# Mutating a nanobody against a bacterial mRNA interferase

Target, a bacterial mRNA interferase: MNIKRGDIYYADLSPVVGSEQGGVRPVLIIQNDIGNRYSPTVIAAAITSRSTKANLPTHIRLMANESGLAKDSVVLLEQIRTIDKRRLKERMGSLDLGEMGKVDEALSISFGLGVEHNSIT

Starting nanobody, numbered sequentially rather than by an antibody scheme: QVQLVESGGGLAQAGGSLRLSCAASGRINDRYIVAWFRQPPGKEREFVAAGPWSFGSTYYADSVKGRFTISRDNAKNTVYLQMNSLKPEDTAVYYCAAVEWGAITDSDDYDYWGQGTQVTVSS

All structures and binding outcomes here are computed predictions, not measurements.

## Ser54His, Trp101Ser, Gly102Val

Together, Ser54His, Trp101Ser and Gly102Val are predicted to diminish binding sharply relative to the start. In the binder's CDR3 loop, Trp101 lies against target Ile8, Tyr10, Pro26, Leu69, Lys71 and Met92 and hydrogen-bonds to Ser73. Gly102's backbone hydrogen-bonds to target Tyr10, while Ser54 in CDR2 touches target Glu90. The variant has no reliable pose. Losing the broad indole ring is a plausible cause, but the mutations cannot be separated.

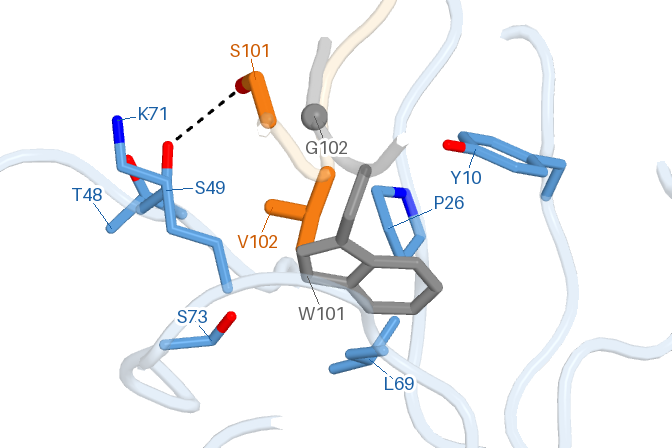
Trp101Ser and Gly102Val, with old side chains gray, new ones orange, and target residues including Tyr10, Pro26 and Leu69 blue. Here and below, any dashes link polar atoms that lie close in one sampled model; only those that persist from model to model count as bonds in the text.

## Tyr110Glu

Tyr110Glu alone is predicted to diminish binding greatly. This CDR3 tyrosine only grazes target Arg50, so contacts do not explain why the glutamate variant cannot be placed reliably. The ring may support the loop's shape.

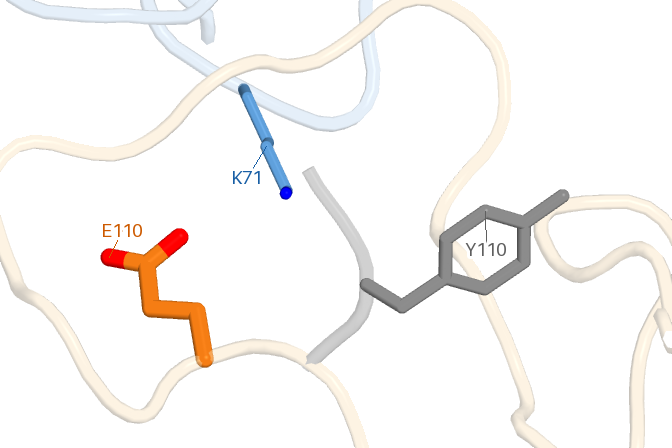
Tyr110Glu near target Lys71, with the variant laid onto the earlier design's pose.

## Pro52Arg

Pro52Arg is predicted to boost binding, and this variant becomes the running best. The CDR2 proline has no lasting target contact, whereas arginine rests against target Tyr10 and Met92 and forms a salt bridge with Glu90. Its long chain and positive tip probably suit this nonpolar patch beside an acid. Among other shifts, binder Tyr59 gains a hydrogen bond to target Glu90, and binder Asp106 a salt bridge to target Arg50.

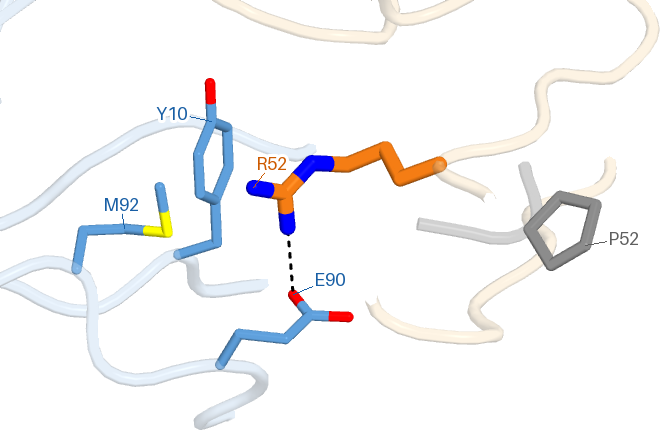
Pro52Arg with target Tyr10, Glu90 and Met92.

## Phe55Met, Gly102Ala, Asp109Thr

Combining Phe55Met, Gly102Ala and Asp109Thr is predicted to diminish binding steeply. In the running best, Phe55 in CDR2 covers target Glu90 and Met92, Gly102 bonds to target Tyr10, and Asp109 in CDR3 pairs with the positive charge of target Arg50. The variant removes a ring and a charge, adds a methyl at the glycine, and yields no dependable pose. Any of these changes could contribute.

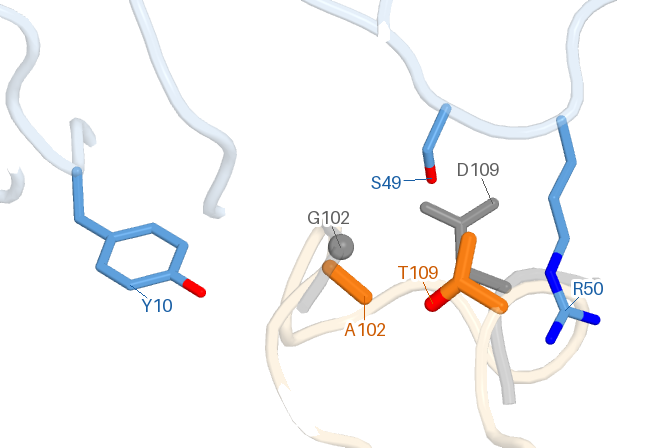
Gly102Ala and Asp109Thr with target Tyr10, Ser49 and Arg50.

## Ser54Asn, Ala103Val

The pair Ser54Asn and Ala103Val is predicted to boost binding, and both carry forward. Binder position 54 has no persistent target contact before or after, while CDR3 position 103 leans on target Arg25 in both. Valine may cover more of that arginine's hydrocarbon stem, though its effect is not isolated.

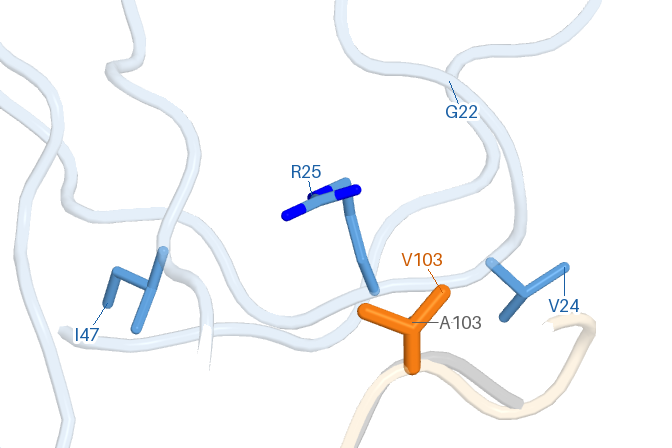
Ala103Val with target Gly22, Val24, Arg25 and Ile47.

## Arg52Tyr, Ser57Asp, Asp108Ser

Arg52Tyr, Ser57Asp and Asp108Ser are jointly predicted to diminish binding severely. They remove the charges behind two salt bridges, from Arg52 to target Glu90 and from CDR3's Asp108 to target Arg50. Ser57 in CDR2, which hydrogen-bonds to Glu90, becomes an acid that might repel it. With no trustworthy pose, this remains an inference.

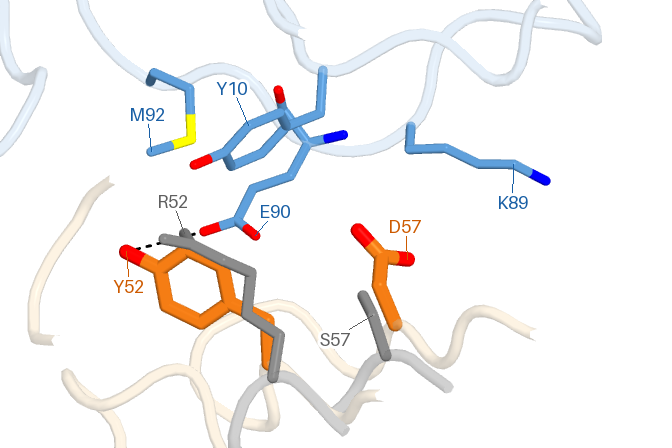
Arg52Tyr and Ser57Asp with target Tyr10, Lys89, Glu90 and Met92.

## Arg52Leu, Trp101Arg, Asp106Glu

Introducing Arg52Leu, Trp101Arg and Asp106Glu is predicted to diminish binding by a wide margin. Leucine cannot keep the salt bridge to target Glu90, and glutamate lengthens the CDR3 acid paired with target Arg50. Arginine at 101 seems ill suited to a largely nonpolar site beside the target's positive Lys71. No reliable pose emerges to help distinguish these explanations.

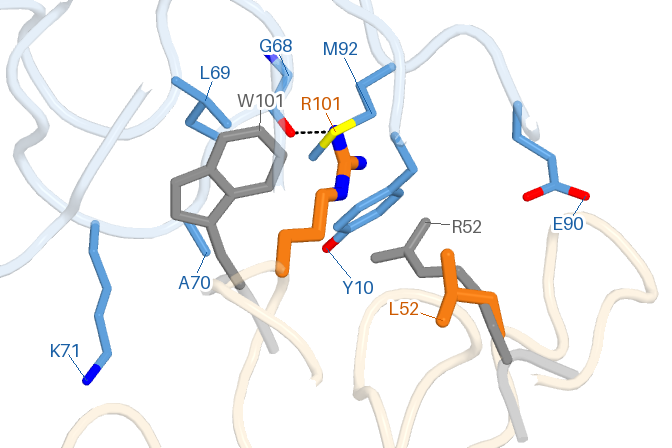
Trp101Arg and Arg52Leu with target residues including Tyr10, Leu69, Lys71 and Glu90.

## Ile33Ala, Tyr59Trp, Asp108Ser

As a set, Ile33Ala, Tyr59Trp and Asp108Ser are predicted to boost binding, and all three join the running best. Ala33 in CDR1 gives up a marginal contact with target Tyr10. Trp59 in CDR2 loses tyrosine's hydrogen bond to target Glu90 but still lies on Val24 and Lys89, perhaps covering them better. Ser108 replaces the salt bridge to target Arg50 with a hydrogen bond.

Elsewhere, binder Arg31 and Trp101 gain hydrogen bonds to target Gly68 and Lys71, respectively. Trp101 leaves target Tyr10, and binder Asp109 loses its bridge to Arg50. No single mutation can take the credit.

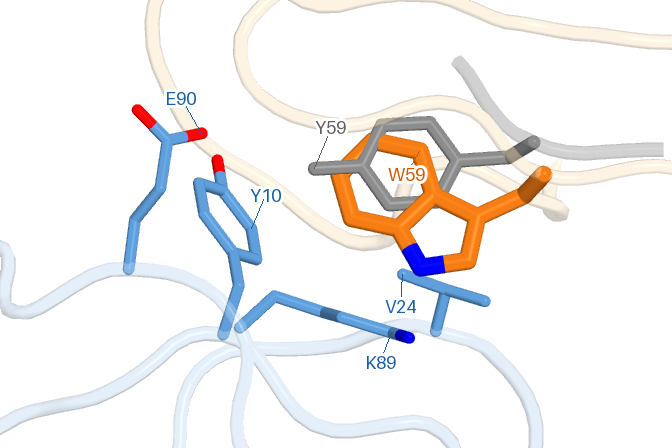
Tyr59Trp with target Tyr10, Val24, Lys89 and Glu90.

## Asp30Ser, Arg52Leu, Trp59Tyr

Asp30Ser, Arg52Leu and Trp59Tyr are predicted to diminish binding. Position 30 in CDR1 makes no stable target contact either way, and Tyr59 still meets target Val24 and Lys89. Leu52 touches target Tyr10 and Glu90 but lacks arginine's salt bridge and its contact with Met92, which binder Arg31 now reaches. The missing charge pair may explain part of the decline.

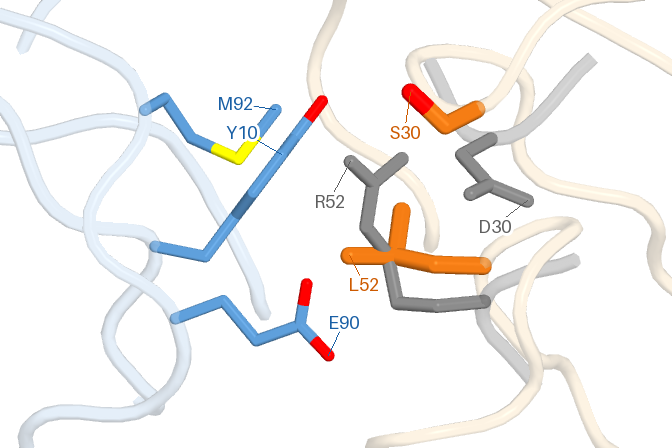
Arg52Leu and Asp30Ser with target Tyr10, Glu90 and Met92.

## Arg31Trp, Arg52His, Ile104Val

Taken together, Arg31Trp, Arg52His and Ile104Val are predicted to diminish binding strongly. Trp31 in CDR1 loses the hydrogen bond to target Gly68's backbone. His52 hydrogen-bonds to target Glu90 in place of the salt bridge and no longer reaches Tyr10 or Met92. Val104 in CDR3 keeps its backbone bond with target Val24 but also loses Tyr10. Binder Tyr32 picks up contacts with Tyr10 and Glu90, apparently without compensating.

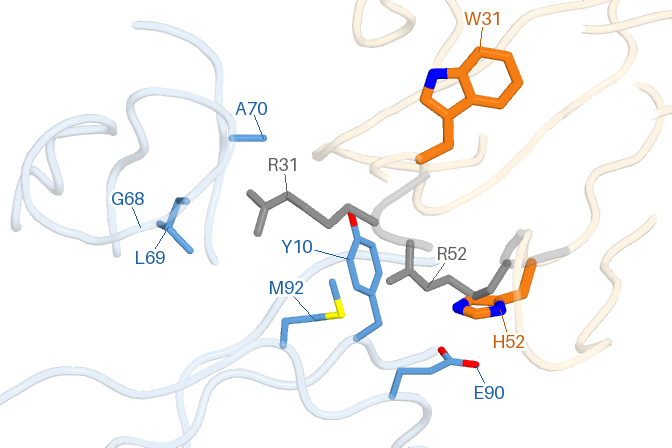
Arg52His and Arg31Trp with target residues including Tyr10, Gly68, Glu90 and Met92.

## Arg52Leu, Trp59Tyr, Val103Ala

Arg52Leu with Trp59Tyr and Val103Ala is predicted to diminish binding greatly. Leu52 retains only target Tyr10, Tyr59 regains its hydrogen bond to target Glu90, and Ala103 still touches target Arg25. The earlier variant with Leu52 and Tyr59 keeps Val103 and suffers less, hinting that valine matters, although that variant also carries Asp30Ser.

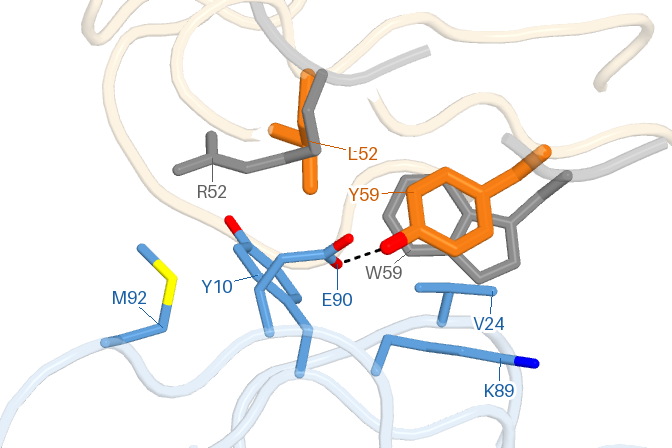
Trp59Tyr and Arg52Leu with target Tyr10, Val24, Lys89, Glu90 and Met92.

## Thr105Ile, Asp106Ala

In CDR3, Thr105Ile and Asp106Ala are predicted to diminish binding sharply. Thr105 sits against target Val24 and hydrogen-bonds to its backbone, while Asp106 by now only brushes target Arg50. Isoleucine lacks threonine's hydroxyl, a possible reason that no convincing pose appears, but losing the acid could also matter.

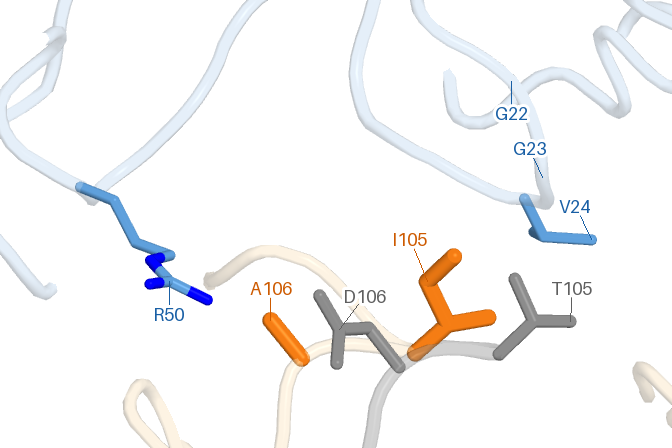
Thr105Ile and Asp106Ala with target Gly22, Gly23, Val24 and Arg50.

## Trp59Tyr, Val103Ala

The reversions Trp59Tyr and Val103Ala are predicted to diminish binding steeply, even with Arg52 intact. Contacts with target Val24, Lys89 and Arg25 persist, and Tyr59 adds a hydrogen bond to target Glu90, so the contact partners do not explain the drop. Fuller packing by tryptophan, valine or both is a reasonable inference.

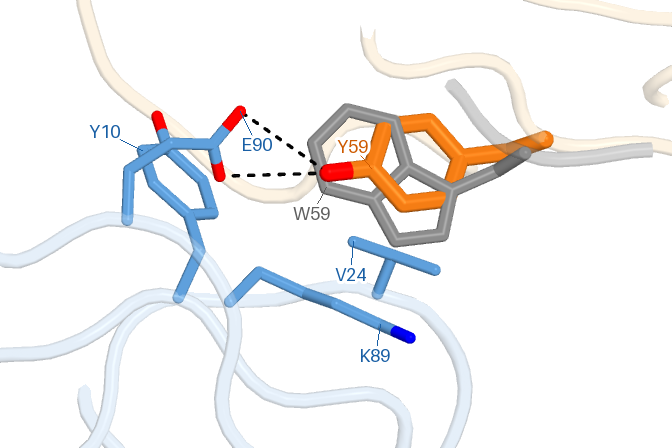
Trp59Tyr with target Tyr10, Val24, Lys89 and Glu90.

## Ser57Tyr

On its own, Ser57Tyr is predicted to diminish binding severely. Serine just skims target Lys89 and Glu90, whereas tyrosine presses against both, and binder Arg31 loses its hydrogen bond to target Gly68. The bulky ring may nudge the nanobody out of position, so added contact need not mean a better fit.

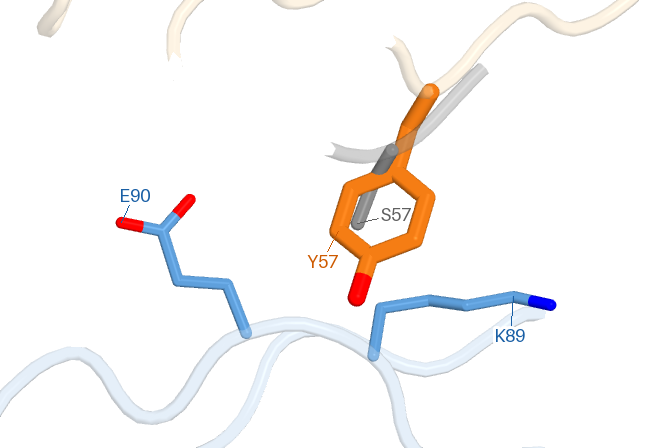
Ser57Tyr with target Lys89 and Glu90.

## Gly102Gln

The single mutation Gly102Gln is predicted to diminish binding greatly. Glycine's backbone hydrogen-bonds to target Tyr10, and glutamine leaves no reliable pose. The site probably needs glycine's small size or backbone freedom. That also fits the valine and alanine variants, though both carry other mutations.

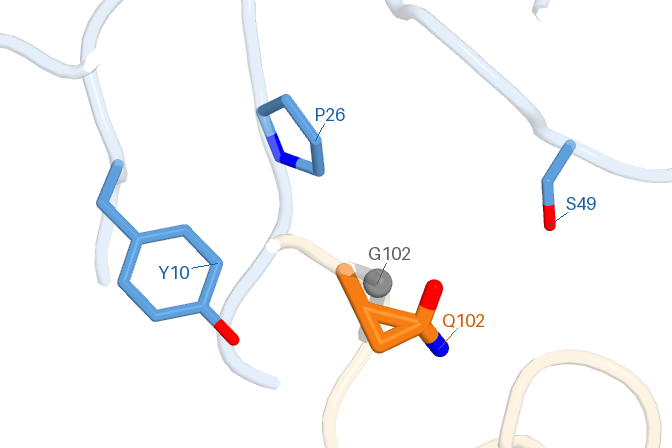
Gly102Gln with target Tyr10, Pro26 and Ser49.

## Ile33Ala, Pro52Arg, Ser54Asn, Tyr59Trp, Ala103Val, Asp108Ser

The overall best design carries these six mutations. Together they are predicted to boost binding greatly over the start, with a confidently modelled interface.

Final sequence: QVQLVESGGGLAQAGGSLRLSCAASGRINDRYAVAWFRQPPGKEREFVAAGRWNFGSTWYADSVKGRFTISRDNAKNTVYLQMNSLKPEDTAVYYCAAVEWGVITDSSDYDYWGQGTQVTVSS

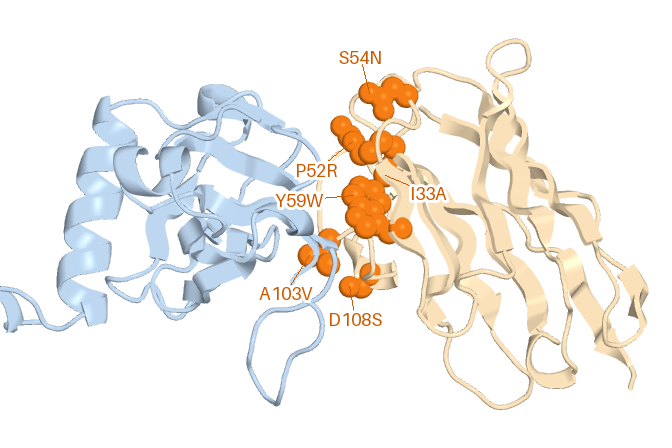
The whole final complex, with the target pale blue, the binder pale orange, and side chains that differ from the start as orange spheres.

The predictions favor a binder anchored by CDR3. Trp101 supplies a broad aromatic ring for target Pro26, Leu69 and Met92, followed by glycine at 102. Nonpolar Val103 and Ile104 and the hydroxyl-bearing Thr105 line the target strand at Val24 and Arg25. Polar or acidic Ser108, Asp109 and Asp111 meet target Ser49, Arg50 and Lys71.

In CDR2, they favor a long, positive arginine at 52 for target Glu90, a small residue at 57, and probably tryptophan at 59, though Trp59 and Val103 are supported only by combined mutations. They argue against adding a side chain at binder position 102, a bulky ring at 57 or an acid at 110 and, less directly, against replacing Trp101 or Thr105.